A tyrosine on a beta strand, with a pair of prolines just before it and a tryptophan a little beyond, marks this site on a DUF5615 domain-containing protein from Haloferacales.

Target: MSVTLPLLFDEDTEAKLARLCEKDGHDVERVVDVSELGRGAKDAEIRRYANSTGRIVVTHDDDYVSETRTDGDRTLYAPDQRLSAFELYRILSAVCDAVSSTEELPPVVYLTEGWL

Starting nanobody: QVQLVETGGGLVQPGGSLRLSCTASGYTFSGDQDNWVRQAPGKGLEWLSGINVHLGNKYYVDSVKGRFTISRDNAKNTLYLQMNSLQPDDTAVYFCARFTFPPDTGRIVLYWGQGTQVTVSS

All structures and outcomes here are computed, not measured in a laboratory. Numbering is sequential along each chain and follows no antibody scheme. Mutations are always in the binder.

That tyrosine is target Tyr110, and binder Gln33, Asn52 and Asn57 initially gather around it. Binder Trp47 covers target Pro106 and Pro107, while Phe99, Phe101 and Ile108 of CDR3 meet target Trp115.

Q: What does Phe29Ser/His54Lys/Lys58Ile do to the starting design?

A: It is computed to be favorable and becomes the running best. Binder positions 29 and 54 have no lasting target contact before or after, and 58 only grazes target Val65 and Tyr110. Binder Tyr60 gains a backbone hydrogen bond to target Arg69, so the benefit may be indirect.

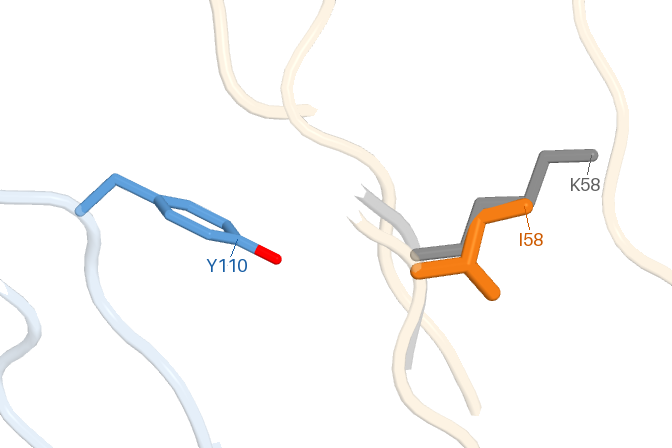
Lys58Ile beside target Tyr110, with the old side chain gray, the new one orange and the target blue. These views use one predicted model apiece and draw its polar contacts as dashes; the text counts only contacts that most of the models share.

Q: What happens when Gly106Thr/Val109Tyr is added in CDR3?

A: The variant comes out ahead in the prediction and is carried forward as the running best. The contacts do not explain why: binder position 106 still has no steady partner, 109 still just brushes target Ala98, and binder Gly31 and Gln33 lose contacts with target Trp115.

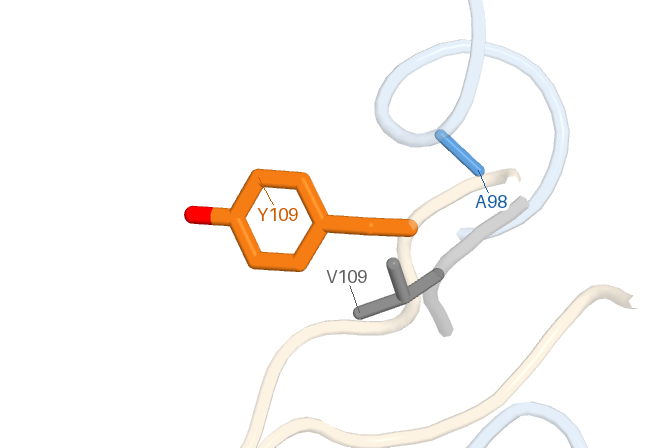
Val109Tyr beside target Ala98.

Q: How does Asn57Ile/Ile108Leu/Leu110Asn compare with that running best?

A: It is predicted to be strongly deleterious. Binder Ile57 adds contacts with target Tyr77 and Pro79, but in CDR3, Leu108 gives up packing on target Ala98 and Trp115, and Asn110 hardly reaches target Glu104. These losses may outweigh the gain.

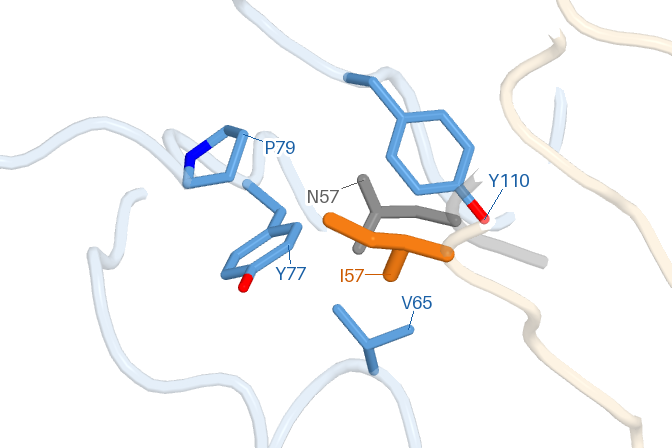
Asn57Ile with target Tyr77, Pro79 and Tyr110.

Q: And Tyr59Phe/Ile108Asn?

A: This pair falls far behind in the prediction. Binder Phe59 keeps target Pro107 and Val108 but loses the packing and backbone hydrogen bond with Tyr110. Binder Asn108 leaves target Ala98 and Trp115, a nonpolar patch that probably suits an amide poorly.

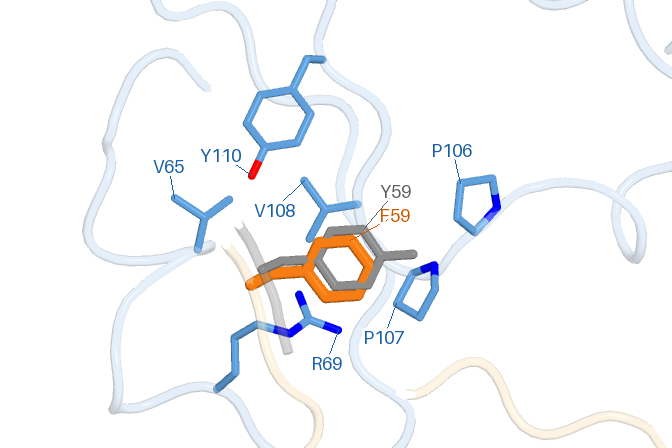
Tyr59Phe with target Pro107, Val108 and Tyr110.

Q: What about Tyr59Thr/Phe101Leu?

A: It is computed to be highly unfavorable. Where the binder's tyrosine spans target Pro107, Val108 and Tyr110, the shorter threonine reaches only Val108. Binder position 101 also trades target Leu116 for Trp115, so either mutation could contribute.

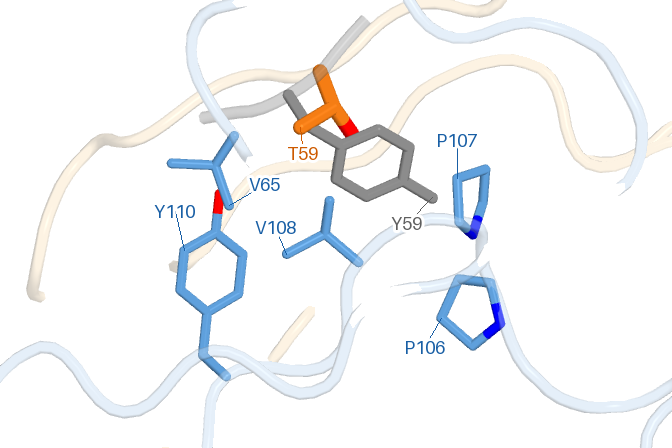
Tyr59Thr with target Pro107, Val108 and Tyr110.

Q: How does Gly50Glu/Asn57Pro/Ile58Thr, all in CDR2, fare?

A: The prediction puts it far behind. Binder Pro57 and Asn52 no longer rest against target Tyr110, and position 58 swaps a backbone hydrogen bond to that tyrosine for packing. Proline may distort the loop, while binder Glu50 brings a charge near a largely nonpolar stretch of the target.

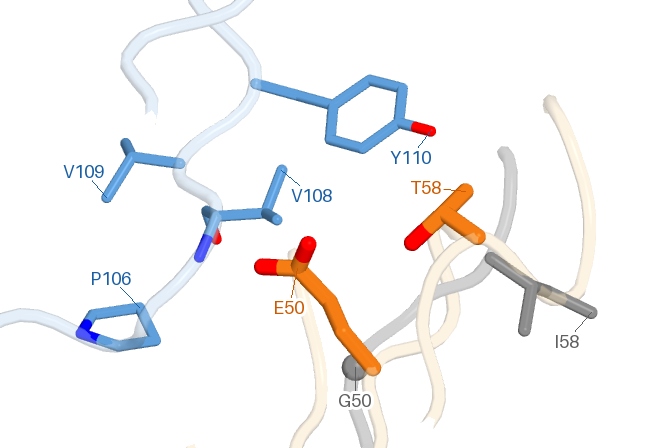
Ile58Thr and Gly50Glu with target Pro106, Val108, Val109 and Tyr110.

Q: What would you expect from Asn35Glu/Phe101Gln?

A: It is predicted to be neutral, and the running best stands. In CDR1, Glu35 lies against target Pro106 as the asparagine does. Binder Gln101 lets go of target Leu116, suggesting that contact is dispensable, although new contacts with target Glu67 and Arg69 may compensate.

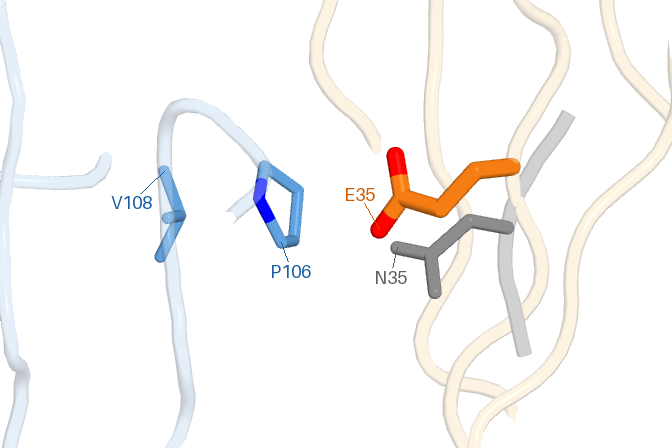
Asn35Glu with target Pro106 and Val108.

Q: Where does Asp32Ile/Asn52Val/Phe99Trp land?

A: It comes out behind in the prediction. Binder Ile32 gains packing on target Gly114 and Trp115, and the larger Trp99 adds target Leu105 and Val109. However, binder Val52 cannot keep asparagine's hydrogen bond to target Thr112, and the pose shifts, perhaps to accommodate the extra bulk.

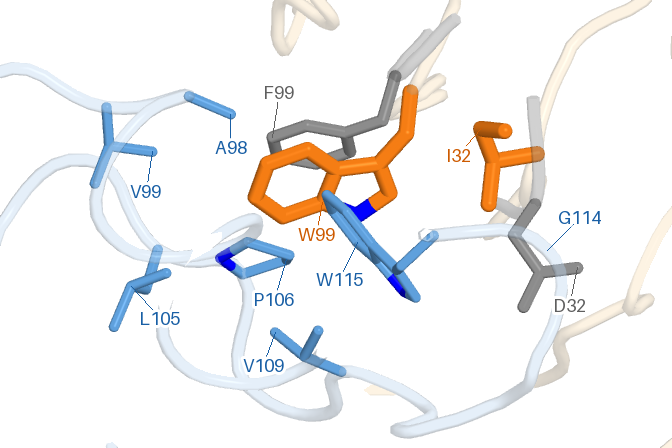
Phe99Trp and Asp32Ile with target Leu105, Val109, Gly114 and Trp115.

Q: What follows from Asn35Tyr/Asn57Thr?

A: The pair is computed to be very unfavorable. Binder Tyr35 adds a hydrogen bond to the backbone of target Val108, and the backbone of binder Thr57 bonds to target Tyr110. Binder Leu110 slips off target Glu104, but the contacts hardly explain so large a drop.

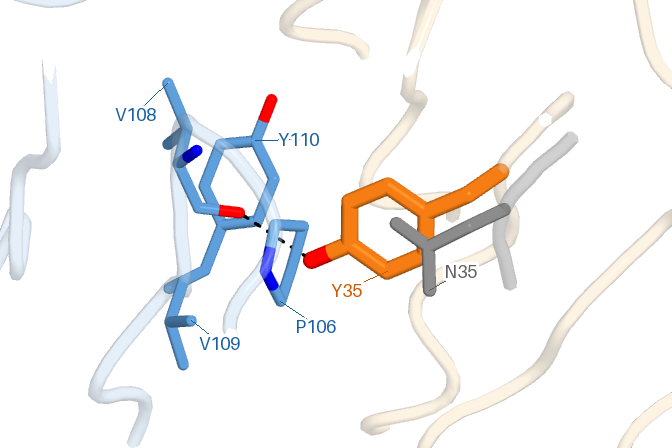
Asn35Tyr with target Pro106, Val108, Val109 and Tyr110.

Q: How about Gly50Tyr/Asn57Arg/Tyr59Phe?

A: A strongly deleterious effect is predicted. Binder Tyr50 now lies on target Val108 and Tyr110, while binder Phe59 leaves that strand for target Arg69. The new ring may be crowding out its neighbor.

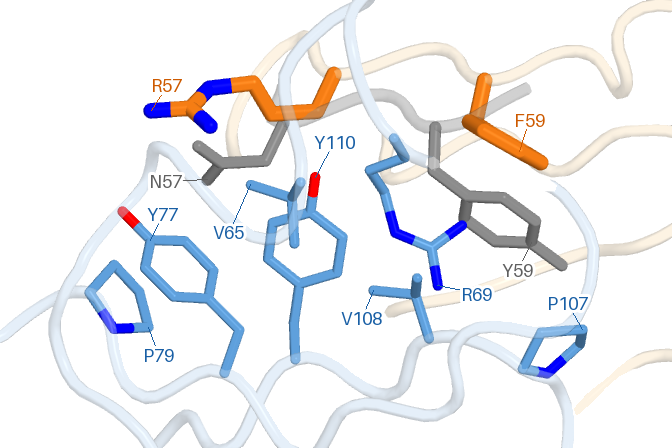
Tyr59Phe and Asn57Arg with target Arg69, Pro107, Val108 and Tyr110.

Q: What does Asn35Arg/Ile58Leu/Phe101Leu do?

A: It finishes far behind in the prediction, with no reliable placement on the target. In the running best these positions meet target Pro106, Tyr110 and Leu116, respectively. A long, charged arginine may fit poorly against the proline.

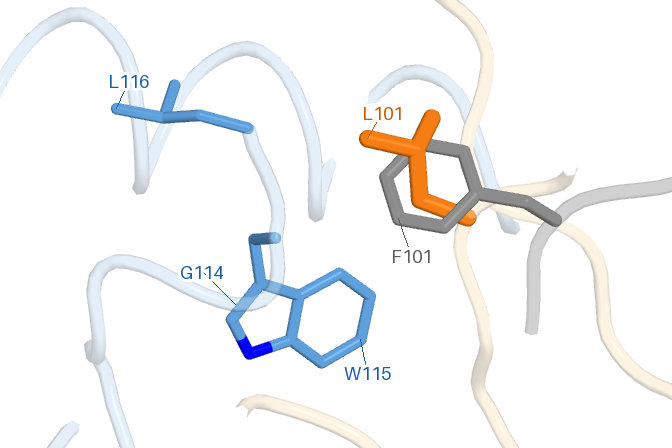
Phe101Leu with target Gly114, Trp115 and Leu116.

Q: And Phe99Thr/Ile108Val?

A: This is computed to be highly unfavorable, and its pose is uncertain. Both original CDR3 side chains rest on target Ala98 and Trp115, and smaller ones would plausibly leave that hydrophobic patch underfilled.

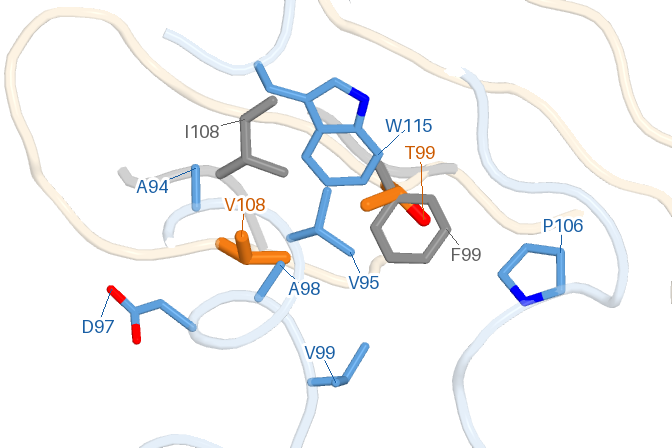
Ile108Val and Phe99Thr, laid onto the earlier design's pose, with target Ala98, Val99, Pro106 and Trp115.

Q: How does Asp32Tyr/Leu110Arg fare?

A: It is predicted to be severely deleterious, and no trustworthy complex emerges. In the running best, binder Asp32 skims target Gly114 and binder Leu110 leans on target Glu104. Arginine could in principle pair with that glutamate, but either larger residue may lack room.

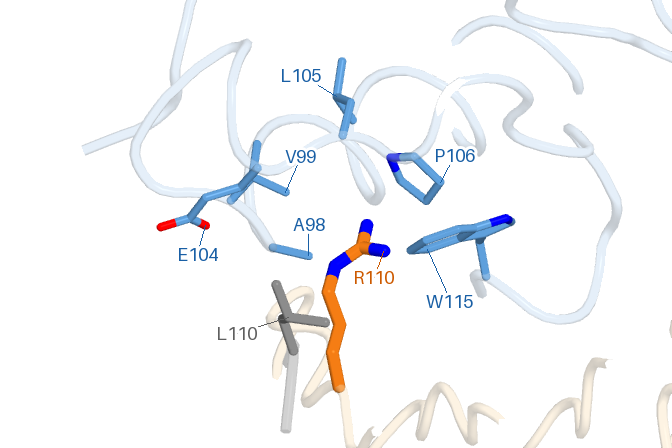
Leu110Arg with target Val99, Glu104 and Pro106.

Q: What of Asp32Tyr/Tyr59Ser?

A: It too trails far behind in the prediction, without a dependable pose. Serine probably cannot cover the target strand as the binder's tyrosine does, though Asp32Tyr, shared with the previous variant, could also be responsible.

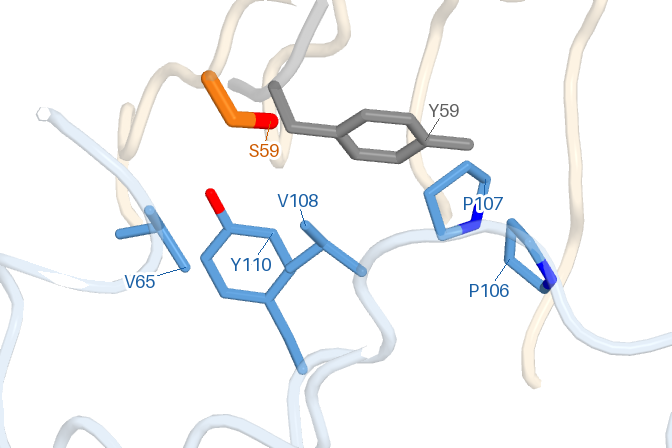
Tyr59Ser with target Pro107, Val108 and Tyr110.

Q: Where does Ile58Thr/Phe99Val/Phe101Tyr come out?

A: Far behind in the prediction, with a placement too uncertain to show new contacts. Valine removes the binder ring that bridges target Ala98, Val99, Pro106 and Trp115, a plausible cause that this variant does not isolate.

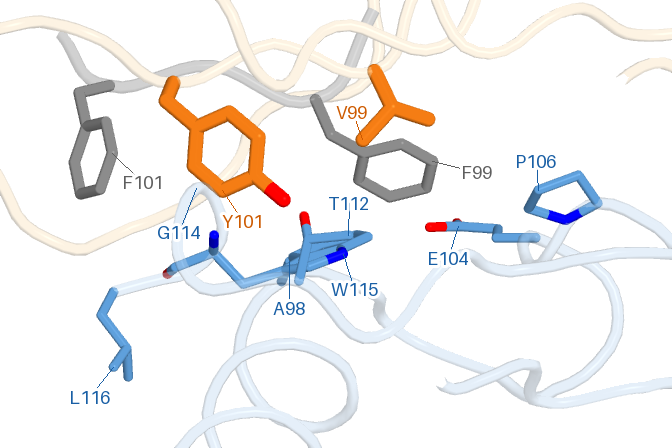
Phe101Tyr and Phe99Val with target Ala98, Pro106, Trp115 and Leu116.

Q: What happens with Asn57Tyr/Phe99Trp/Arg107Leu?

A: The combination is computed to be strongly unfavorable and has no convincing pose. Leucine cannot reproduce binder Arg107's hydrogen bond to the backbone of target Asp97, and the bulkier residues at 57 and 99 may crowd target Tyr110 and Trp115.

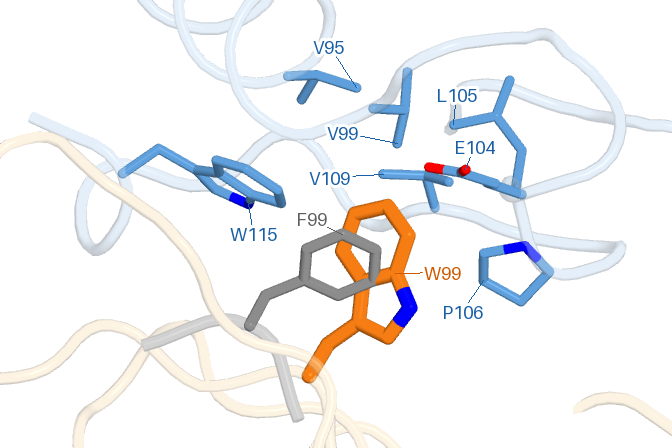
Phe99Trp with target Val99, Leu105, Pro106 and Trp115.

The overall best is the second variant, which carries Phe29Ser/His54Lys/Lys58Ile/Gly106Thr/Val109Tyr and comes out far ahead of the start in the prediction, with a confidently modelled interface.

Final design: QVQLVETGGGLVQPGGSLRLSCTASGYTSSGDQDNWVRQAPGKGLEWLSGINVKLGNIYYVDSVKGRFTISRDNAKNTLYLQMNSLQPDDTAVYFCARFTFPPDTTRIYLYWGQGTQVTVSS

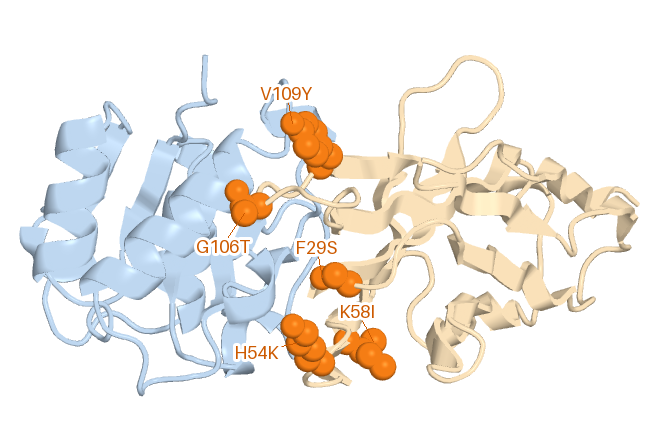
The final complex, with the target pale blue, the binder pale orange and side chains that differ from the start as orange spheres.

So what does this target want? Along its strand, the predictions favor binder Tyr59 spanning target Pro107, Val108 and Tyr110, with the amides of binder Gln33, Asn52 and Asn57 around the target tyrosine and a glycine at binder position 50. Framework Trp47 covers the adjoining proline-rich loop. On the hydrophobic patch around target Ala98 and Trp115, they favor binder Phe99 and Ile108, flanked by binder Arg107 at target Asp97 and binder Leu110 at target Glu104.

The predicted gains come from groups of mutations at positions that initially make little or no contact, and binder Glu35 with Gln101 is tolerated. Because every variant combines mutations, advice on any one position is an inference. With that caution, the predictions favor keeping the binder's core intact: avoid replacing Tyr59, Asn57 or Ile108, shrinking or enlarging Phe99, making Leu110 polar, or adding bulk at positions 32 and 50.